Antibody Fv design against a STAS domain-containing protein

The surface covered by the starting antibody consisted of one face of a helix and the neighboring loops of a STAS domain-containing protein from Nitrobacteraceae. It combined exposed hydrophobic side chains with charged and polar ones. All structures and outcomes below were predicted by computation, and none was measured.

Target sequence: MVTTSSALNQTPDRLPQLLDIVQAKDLCDSLIFLIAQGPVRLDASDVERMSTPSAQVMLAAGRAADAAGIDFKIVDASEVFRNGLQDLGLRAEFTKWMV

Starting Fv: VH: QVQLQQSGDDLVKPGASVKLSCKASGYTFTRYLMDWIKQRPGQGLEWIGRIIPNNGETYYNEIFKGKATLTVDISSSTAYIQLSSLSSEDSAVYFCARTNILLRTLDYWGQGTSVTVSS VL: DIQMTQSPASLSASVGETVTITCRTSGDVYGRVAWYQQKQGKSPQLLVYNANRLADGVPSRFSGSGSVTQYTLKISSLQPEDFGNYYCQHLTSTSTTFGGGTKVEIK

Binder residues carry the prefix H: (heavy chain) or L: (light chain), and target residues have none. Numbering is sequential along each chain. Initially, CDR-H3 lay between the helix at S30–L34 and the loop at D13–P16, while the light chain reached R14, Q17, V22, Q23 and D26. Each variant was made from, and compared with, the best design so far, called the baseline.

Variant 1. The CDR-H3 edits H:I101V and H:R104K were strongly favored by the calculation. Valine kept isoleucine's backbone hydrogen bond to S30 and its packing on S30 and F33, and also reached L34. Lysine preserved the positive charge near D26 but made lighter contact than arginine. Elsewhere, L:N50 gained a hydrogen bond to Q17, while H:Y32 and H:N54 lost theirs to D13 and A36. The smaller side chains may have let the loop settle against the helix, although their contributions were not separated. Both edits entered the baseline.

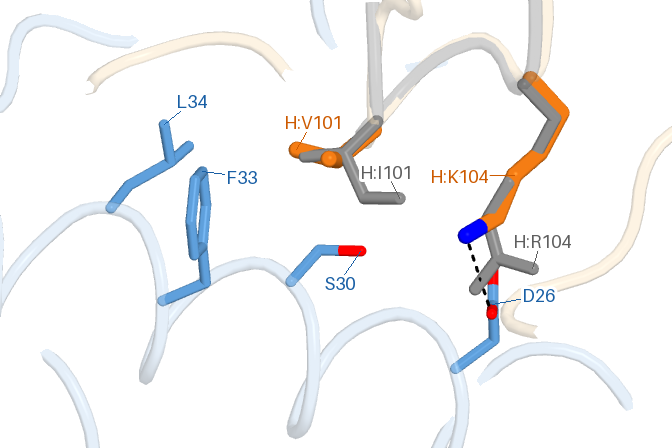
H:I101V and H:R104K beside D26, S30, F33 and L34, with old side chains in gray, new ones in orange and target residues in blue. Only one of the repeated predictions is pictured each time, with dashes for its possible hydrogen bonds; only those that persist from model to model count as bonds in the text.

Variant 2. Combining H:R31I in CDR-H1 with L:Y30F in CDR-L1 gave a much weaker expected binder. The arginine had formed a salt bridge with D13 and hydrogen bonds to Q10 and the P39 backbone. Isoleucine, whose side chain can do neither, only grazed Q10 and P39. L:F30 exchanged packing on V22 for a backbone hydrogen bond to Q23. The pose shifted and CDR-H3 lost contacts with S30, suggesting that the arginine had helped position the heavy chain.

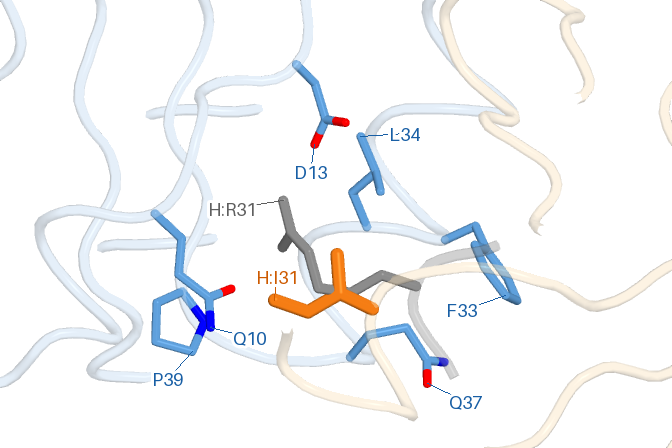
H:R31I near Q10, D13, Q37 and P39.

Variant 3. H:R31Y, together with L:N50K in CDR-L2, was heavily disfavored. No reliable complex was predicted, so new contacts could not be assigned. Tyrosine could not replace the salt bridge to D13, and lysine supplanted an amide that had hydrogen-bonded to Q17. Either loss could have mattered.

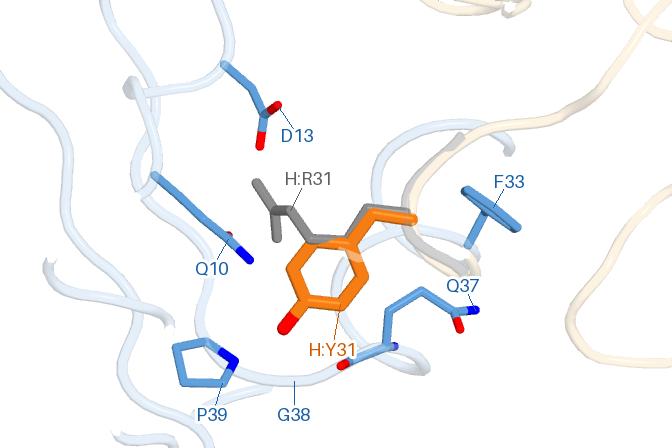
H:R31Y laid onto the baseline pose near Q10, D13, Q37 and P39.

Variant 4. With H:N54S in CDR-H2, the Fv was expected to be a stronger binder. Asparagine had packed against Q37, whereas serine only brushed Q37 and F33. These lighter contacts did not explain the gain, though a small side chain may have fitted more easily beside the helix. The edit was carried forward.

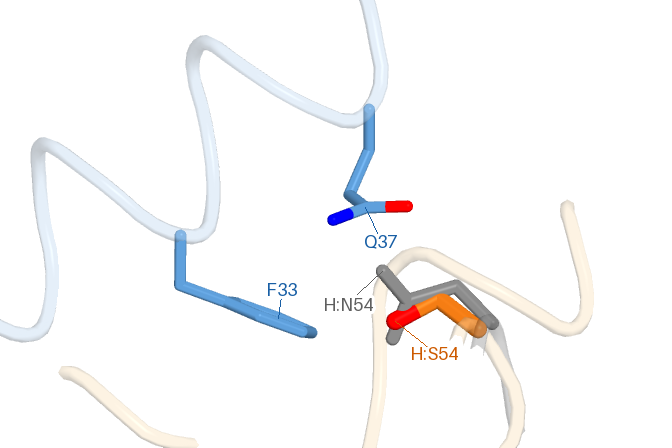
H:N54S beside F33 and Q37.

Variant 5. The calculation strongly disfavored H:I52R in CDR-H2 paired with the framework edit L:Y49W. Arginine packed on F33 more than isoleucine had, but brought a charge to a hydrophobic patch. Tryptophan lay against R14 without the hydrogen bond that tyrosine had made. H:V101 also lost its packing on S30, so the added bulk may have disturbed the central fit.

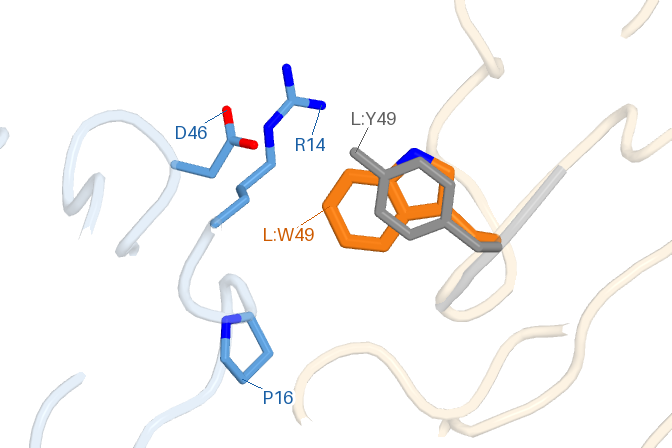
L:Y49W near R14, P16 and D46.

Variant 6. H:L103V in CDR-H3, combined with L:Y30F, was expected to bind much more weakly. Leucine had spanned R14 and P16, but the shorter valine reached only R14. Phenylalanine packed on V22 just as tyrosine had. With H:V101 packing on S30 also lost, the shortened CDR-H3 side chain seemed the likelier cause.

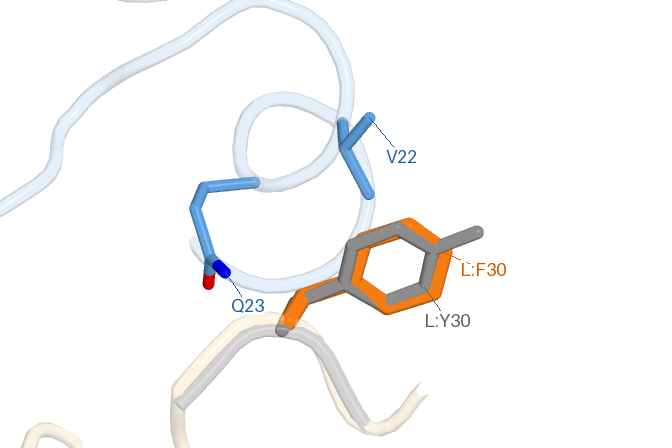
L:Y30F beside V22 and Q23.

Variant 7. L:Y30F and L:N50Y together left the prediction essentially unchanged. L:F30 again packed on V22. L:Y50 retained the backbone hydrogen bond to Q17, traded the other for one to Q23, and packed on P16, Q17 and Q23. The broader contact brought no net gain, so the baseline stood. This tolerance suggested that the partners of L:Y30F had driven the losses in variants 2 and 6.

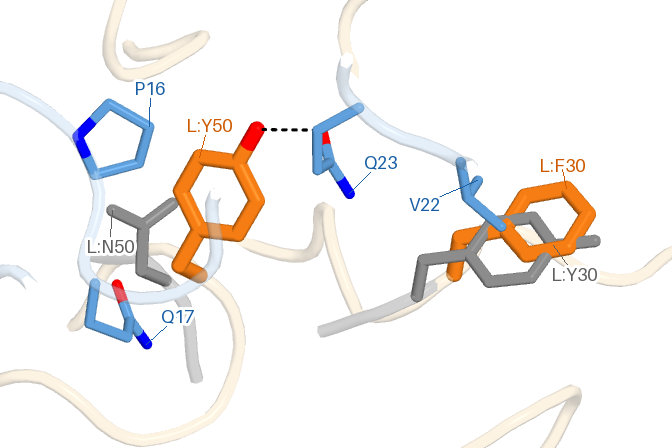
L:N50Y and L:Y30F near P16, Q17, V22 and Q23.

Variant 8. The CDR-L3 edit L:S93L was disfavored. Serine had made no consistent target contact, while leucine packed against D29, a poor chemical match for a hydrocarbon side chain. The heavy chain gained hydrogen bonds to Q37 and S30, but L:N50 lost its packing and backbone hydrogen bond with Q17. The new contact may have cost more than it supplied.

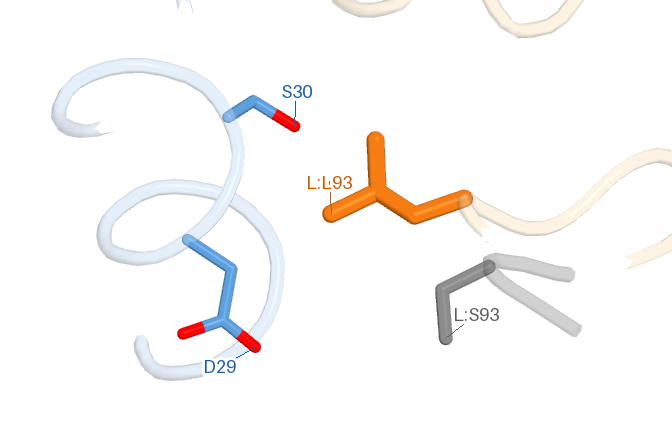
L:S93L near D29 and S30.

Variant 9. H:L102W, in the middle of CDR-H3, produced a far weaker expected binder. Leucine had nestled among D13, L15, S30 and L34, and with tryptophan the calculation found no dependable binding arrangement. Because both side chains are hydrophobic, the indole ring was probably too large for the site.

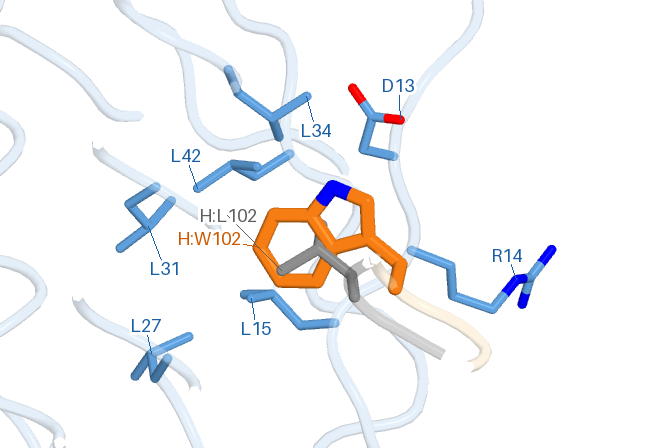
H:L102W near D13, L15, L27, L31, L34 and L42.

Variant 10. The pair H:V101S and L:N50R was strongly disfavored. Serine kept the backbone hydrogen bond to S30 but gave up valine's packing on S30, F33 and L34. Arginine left Q17 to pack on P16 and hydrogen-bond to Q23, and H:L102 lost touch with L15. The backbone bond was apparently not enough to offset the lost hydrophobic and polar contacts.

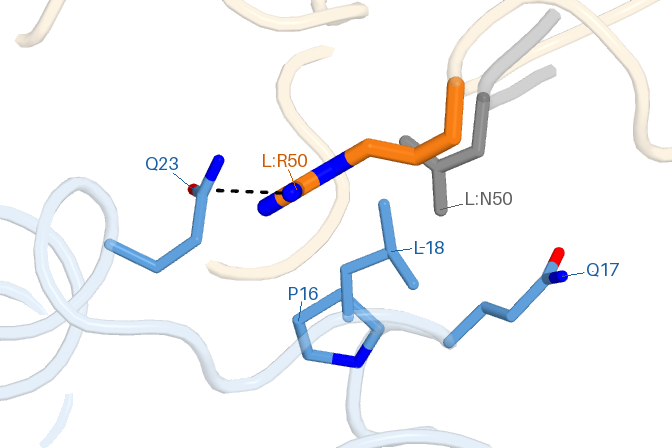
L:N50R near P16, Q17, L18 and Q23.

Variant 11. A weaker binder was expected from H:E57G in CDR-H2 with the reversion H:V101I. Neither glutamate nor glycine engaged the target steadily. Isoleucine held S30 and F33 but, as in the starting design, missed L34. This pointed to a better fit for valine, although glycine could also have loosened CDR-H2.

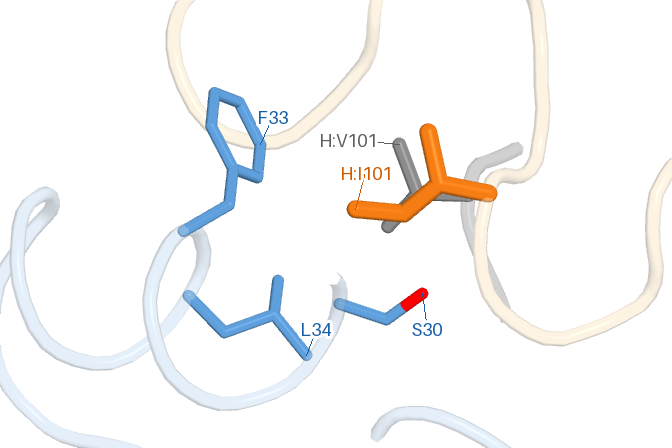
H:V101I against S30, F33 and L34.

Variant 12. H:Y32F in CDR-H1 and L:N50K were together disfavored by a wide margin. The complex could not be placed with confidence. H:Y32 had touched D13 and F33 only lightly, whereas L:N50 had been hydrogen-bonded to Q17. Since variant 3 shared both the lysine and the outcome, L:N50K was the stronger suspect, though it was never tested alone.

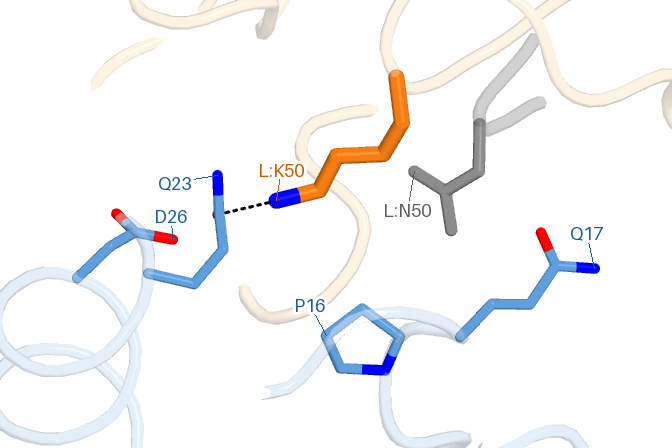
L:N50K near P16, Q17, Q23 and D26.

Variant 13. When H:V101I was combined with L:R32Y in CDR-L1, the expected binding was weaker. Isoleucine again missed L34 and this time lost the backbone hydrogen bond to S30. Tyrosine packed on P16 and Q23 but surrendered the arginine's salt bridge with D26 and hydrogen bond to Q23. Both edits removed contacts, so either could have been responsible.

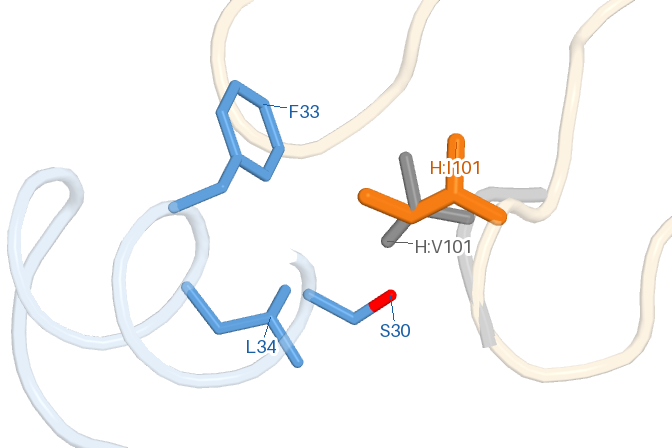
H:V101I beside the helix residues S30, F33 and L34.

Variant 14. L:V29I in CDR-L1 was neither favored nor disfavored. Neither side chain made steady contact with the target, so the extra carbon presumably mattered little. The baseline kept valine.

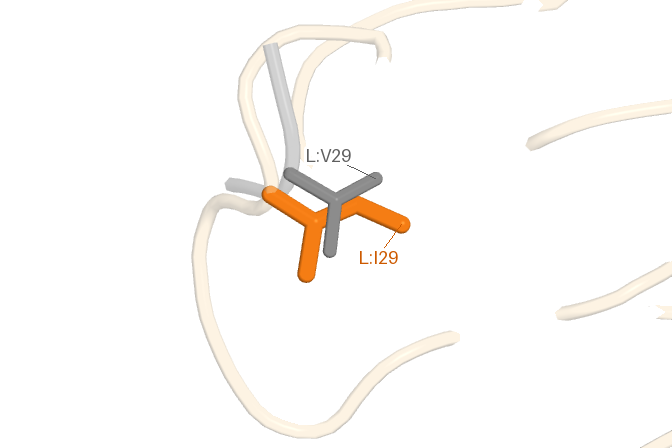
L:V29I, with no target residue close enough to be drawn.

Variant 15. The adjacent edits H:V101L and H:L102D yielded a much weaker expected binder. No convincing pose emerged. Aspartate would have put a negative charge among L15 and L34 and close to the acidic D13, a plausible cause. Leucine may also have fitted the helix less well than valine.

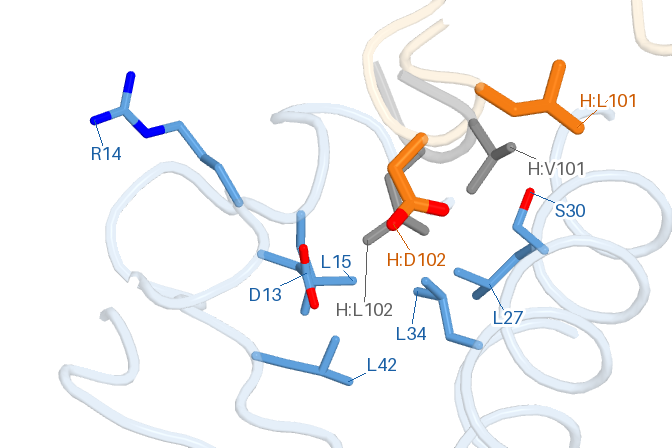
H:L102D and H:V101L laid onto the baseline pose near D13, L15, S30 and L34.

Variant 16. The calculation disfavored H:T28Q in CDR-H1 combined with H:K104E. Glutamine lost threonine's faint contact with Q10. Lysine had packed against D26, and glutamate now placed a like charge beside it. Repulsion was the likely cost, and L:N50 also lost its hold on Q17.

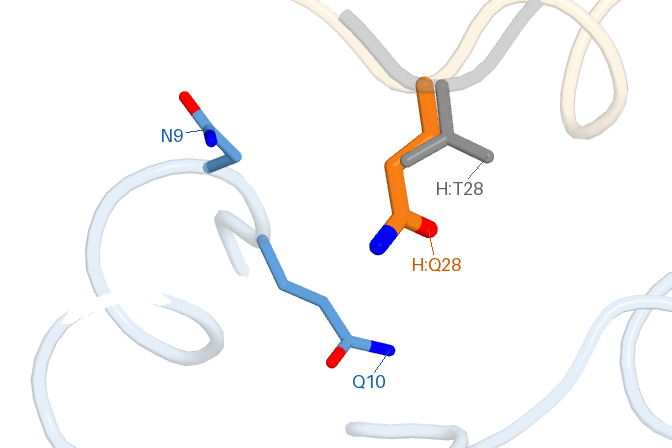
H:T28Q near N9 and Q10.

Variant 17. L:R53L in CDR-L2 was expected to make a weaker binder. Arginine had packed on Q17 and D46 and formed a salt bridge with E48. Leucine retained only the D46 contact, and L:N50 again disengaged from Q17. This single edit suggested that the acidic patch was better served by a long, positively charged side chain.

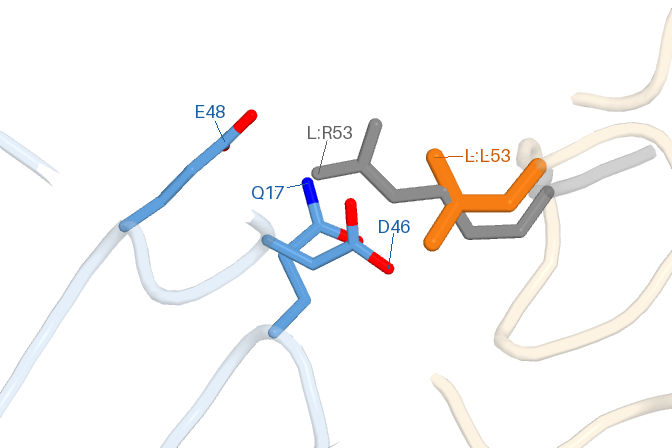
L:R53L near Q17, D46 and E48.

Variant 18. The CDR-L1 edits L:Y30H and L:G31Y were favored by the calculation. Histidine preserved the packing on V22 and added a backbone hydrogen bond to Q23. Tyrosine packed on L18, where glycine had offered no side chain. Covering this additional hydrophobic surface plausibly helped, although neither edit was tested alone. Both were retained.

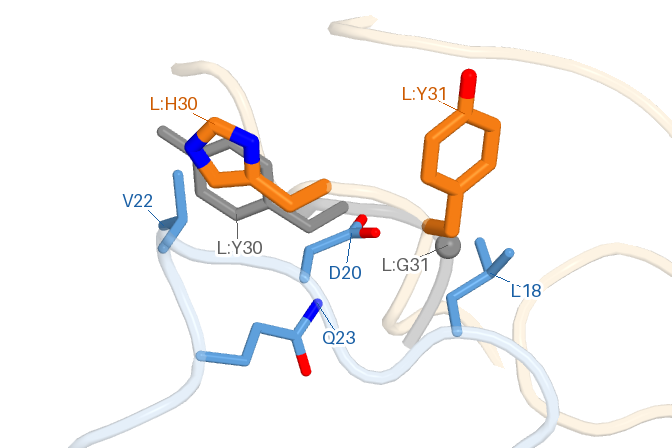
L:Y30H and L:G31Y near L18, D20, V22 and Q23.

Variant 18 was the best design overall, carrying H:N54S, H:I101V, H:R104K, L:Y30H and L:G31Y. Its interface was predicted with confidence, and it was expected to be a much stronger binder than the starting Fv.

Final Fv: VH: QVQLQQSGDDLVKPGASVKLSCKASGYTFTRYLMDWIKQRPGQGLEWIGRIIPSNGETYYNEIFKGKATLTVDISSSTAYIQLSSLSSEDSAVYFCARTNVLLKTLDYWGQGTSVTVSS VL: DIQMTQSPASLSASVGETVTITCRTSGDVHYRVAWYQQKQGKSPQLLVYNANRLADGVPSRFSGSGSVTQYTLKISSLQPEDFGNYYCQHLTSTSTTFGGGTKVEIK

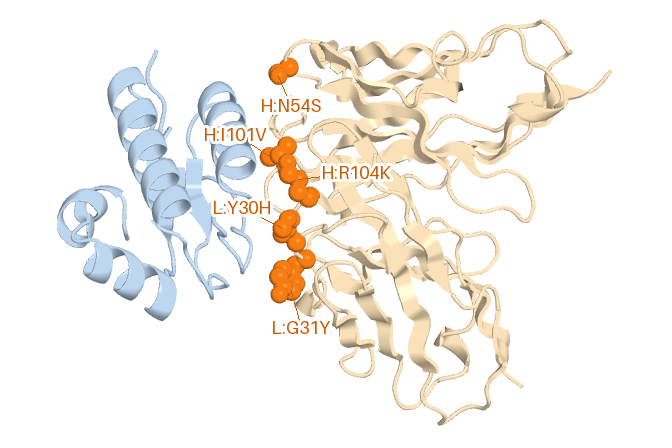
The final complex, with the target in pale blue, the binder in pale orange and side chains that differ from the start as orange spheres.

The predictions favored a closely fitted hydrophobic center in CDR-H3: valine at H:101 against S30, F33 and L34, leucine at H:102 between L15 and L34, and leucine at H:103 across R14 and P16. Around it, they favored positive charges facing the target's acids, with H:R31 at D13, H:K104 and L:R32 near D26, and L:R53 at D46 and E48. The light chain was best served by hydrogen bonds from L:Y49 to R14 and from an uncharged L:50 to Q17, with rings at L:30 and L:31 covering V22 and L18. A small serine suited H:54. Many of these preferences were inferred from paired edits. The changes the predictions argued against were a bulkier, shorter or polar replacement in the hydrophobic center, an acid beside D26, a basic residue at L:50, and hydrophobic side chains facing the target's acids in place of polar ones.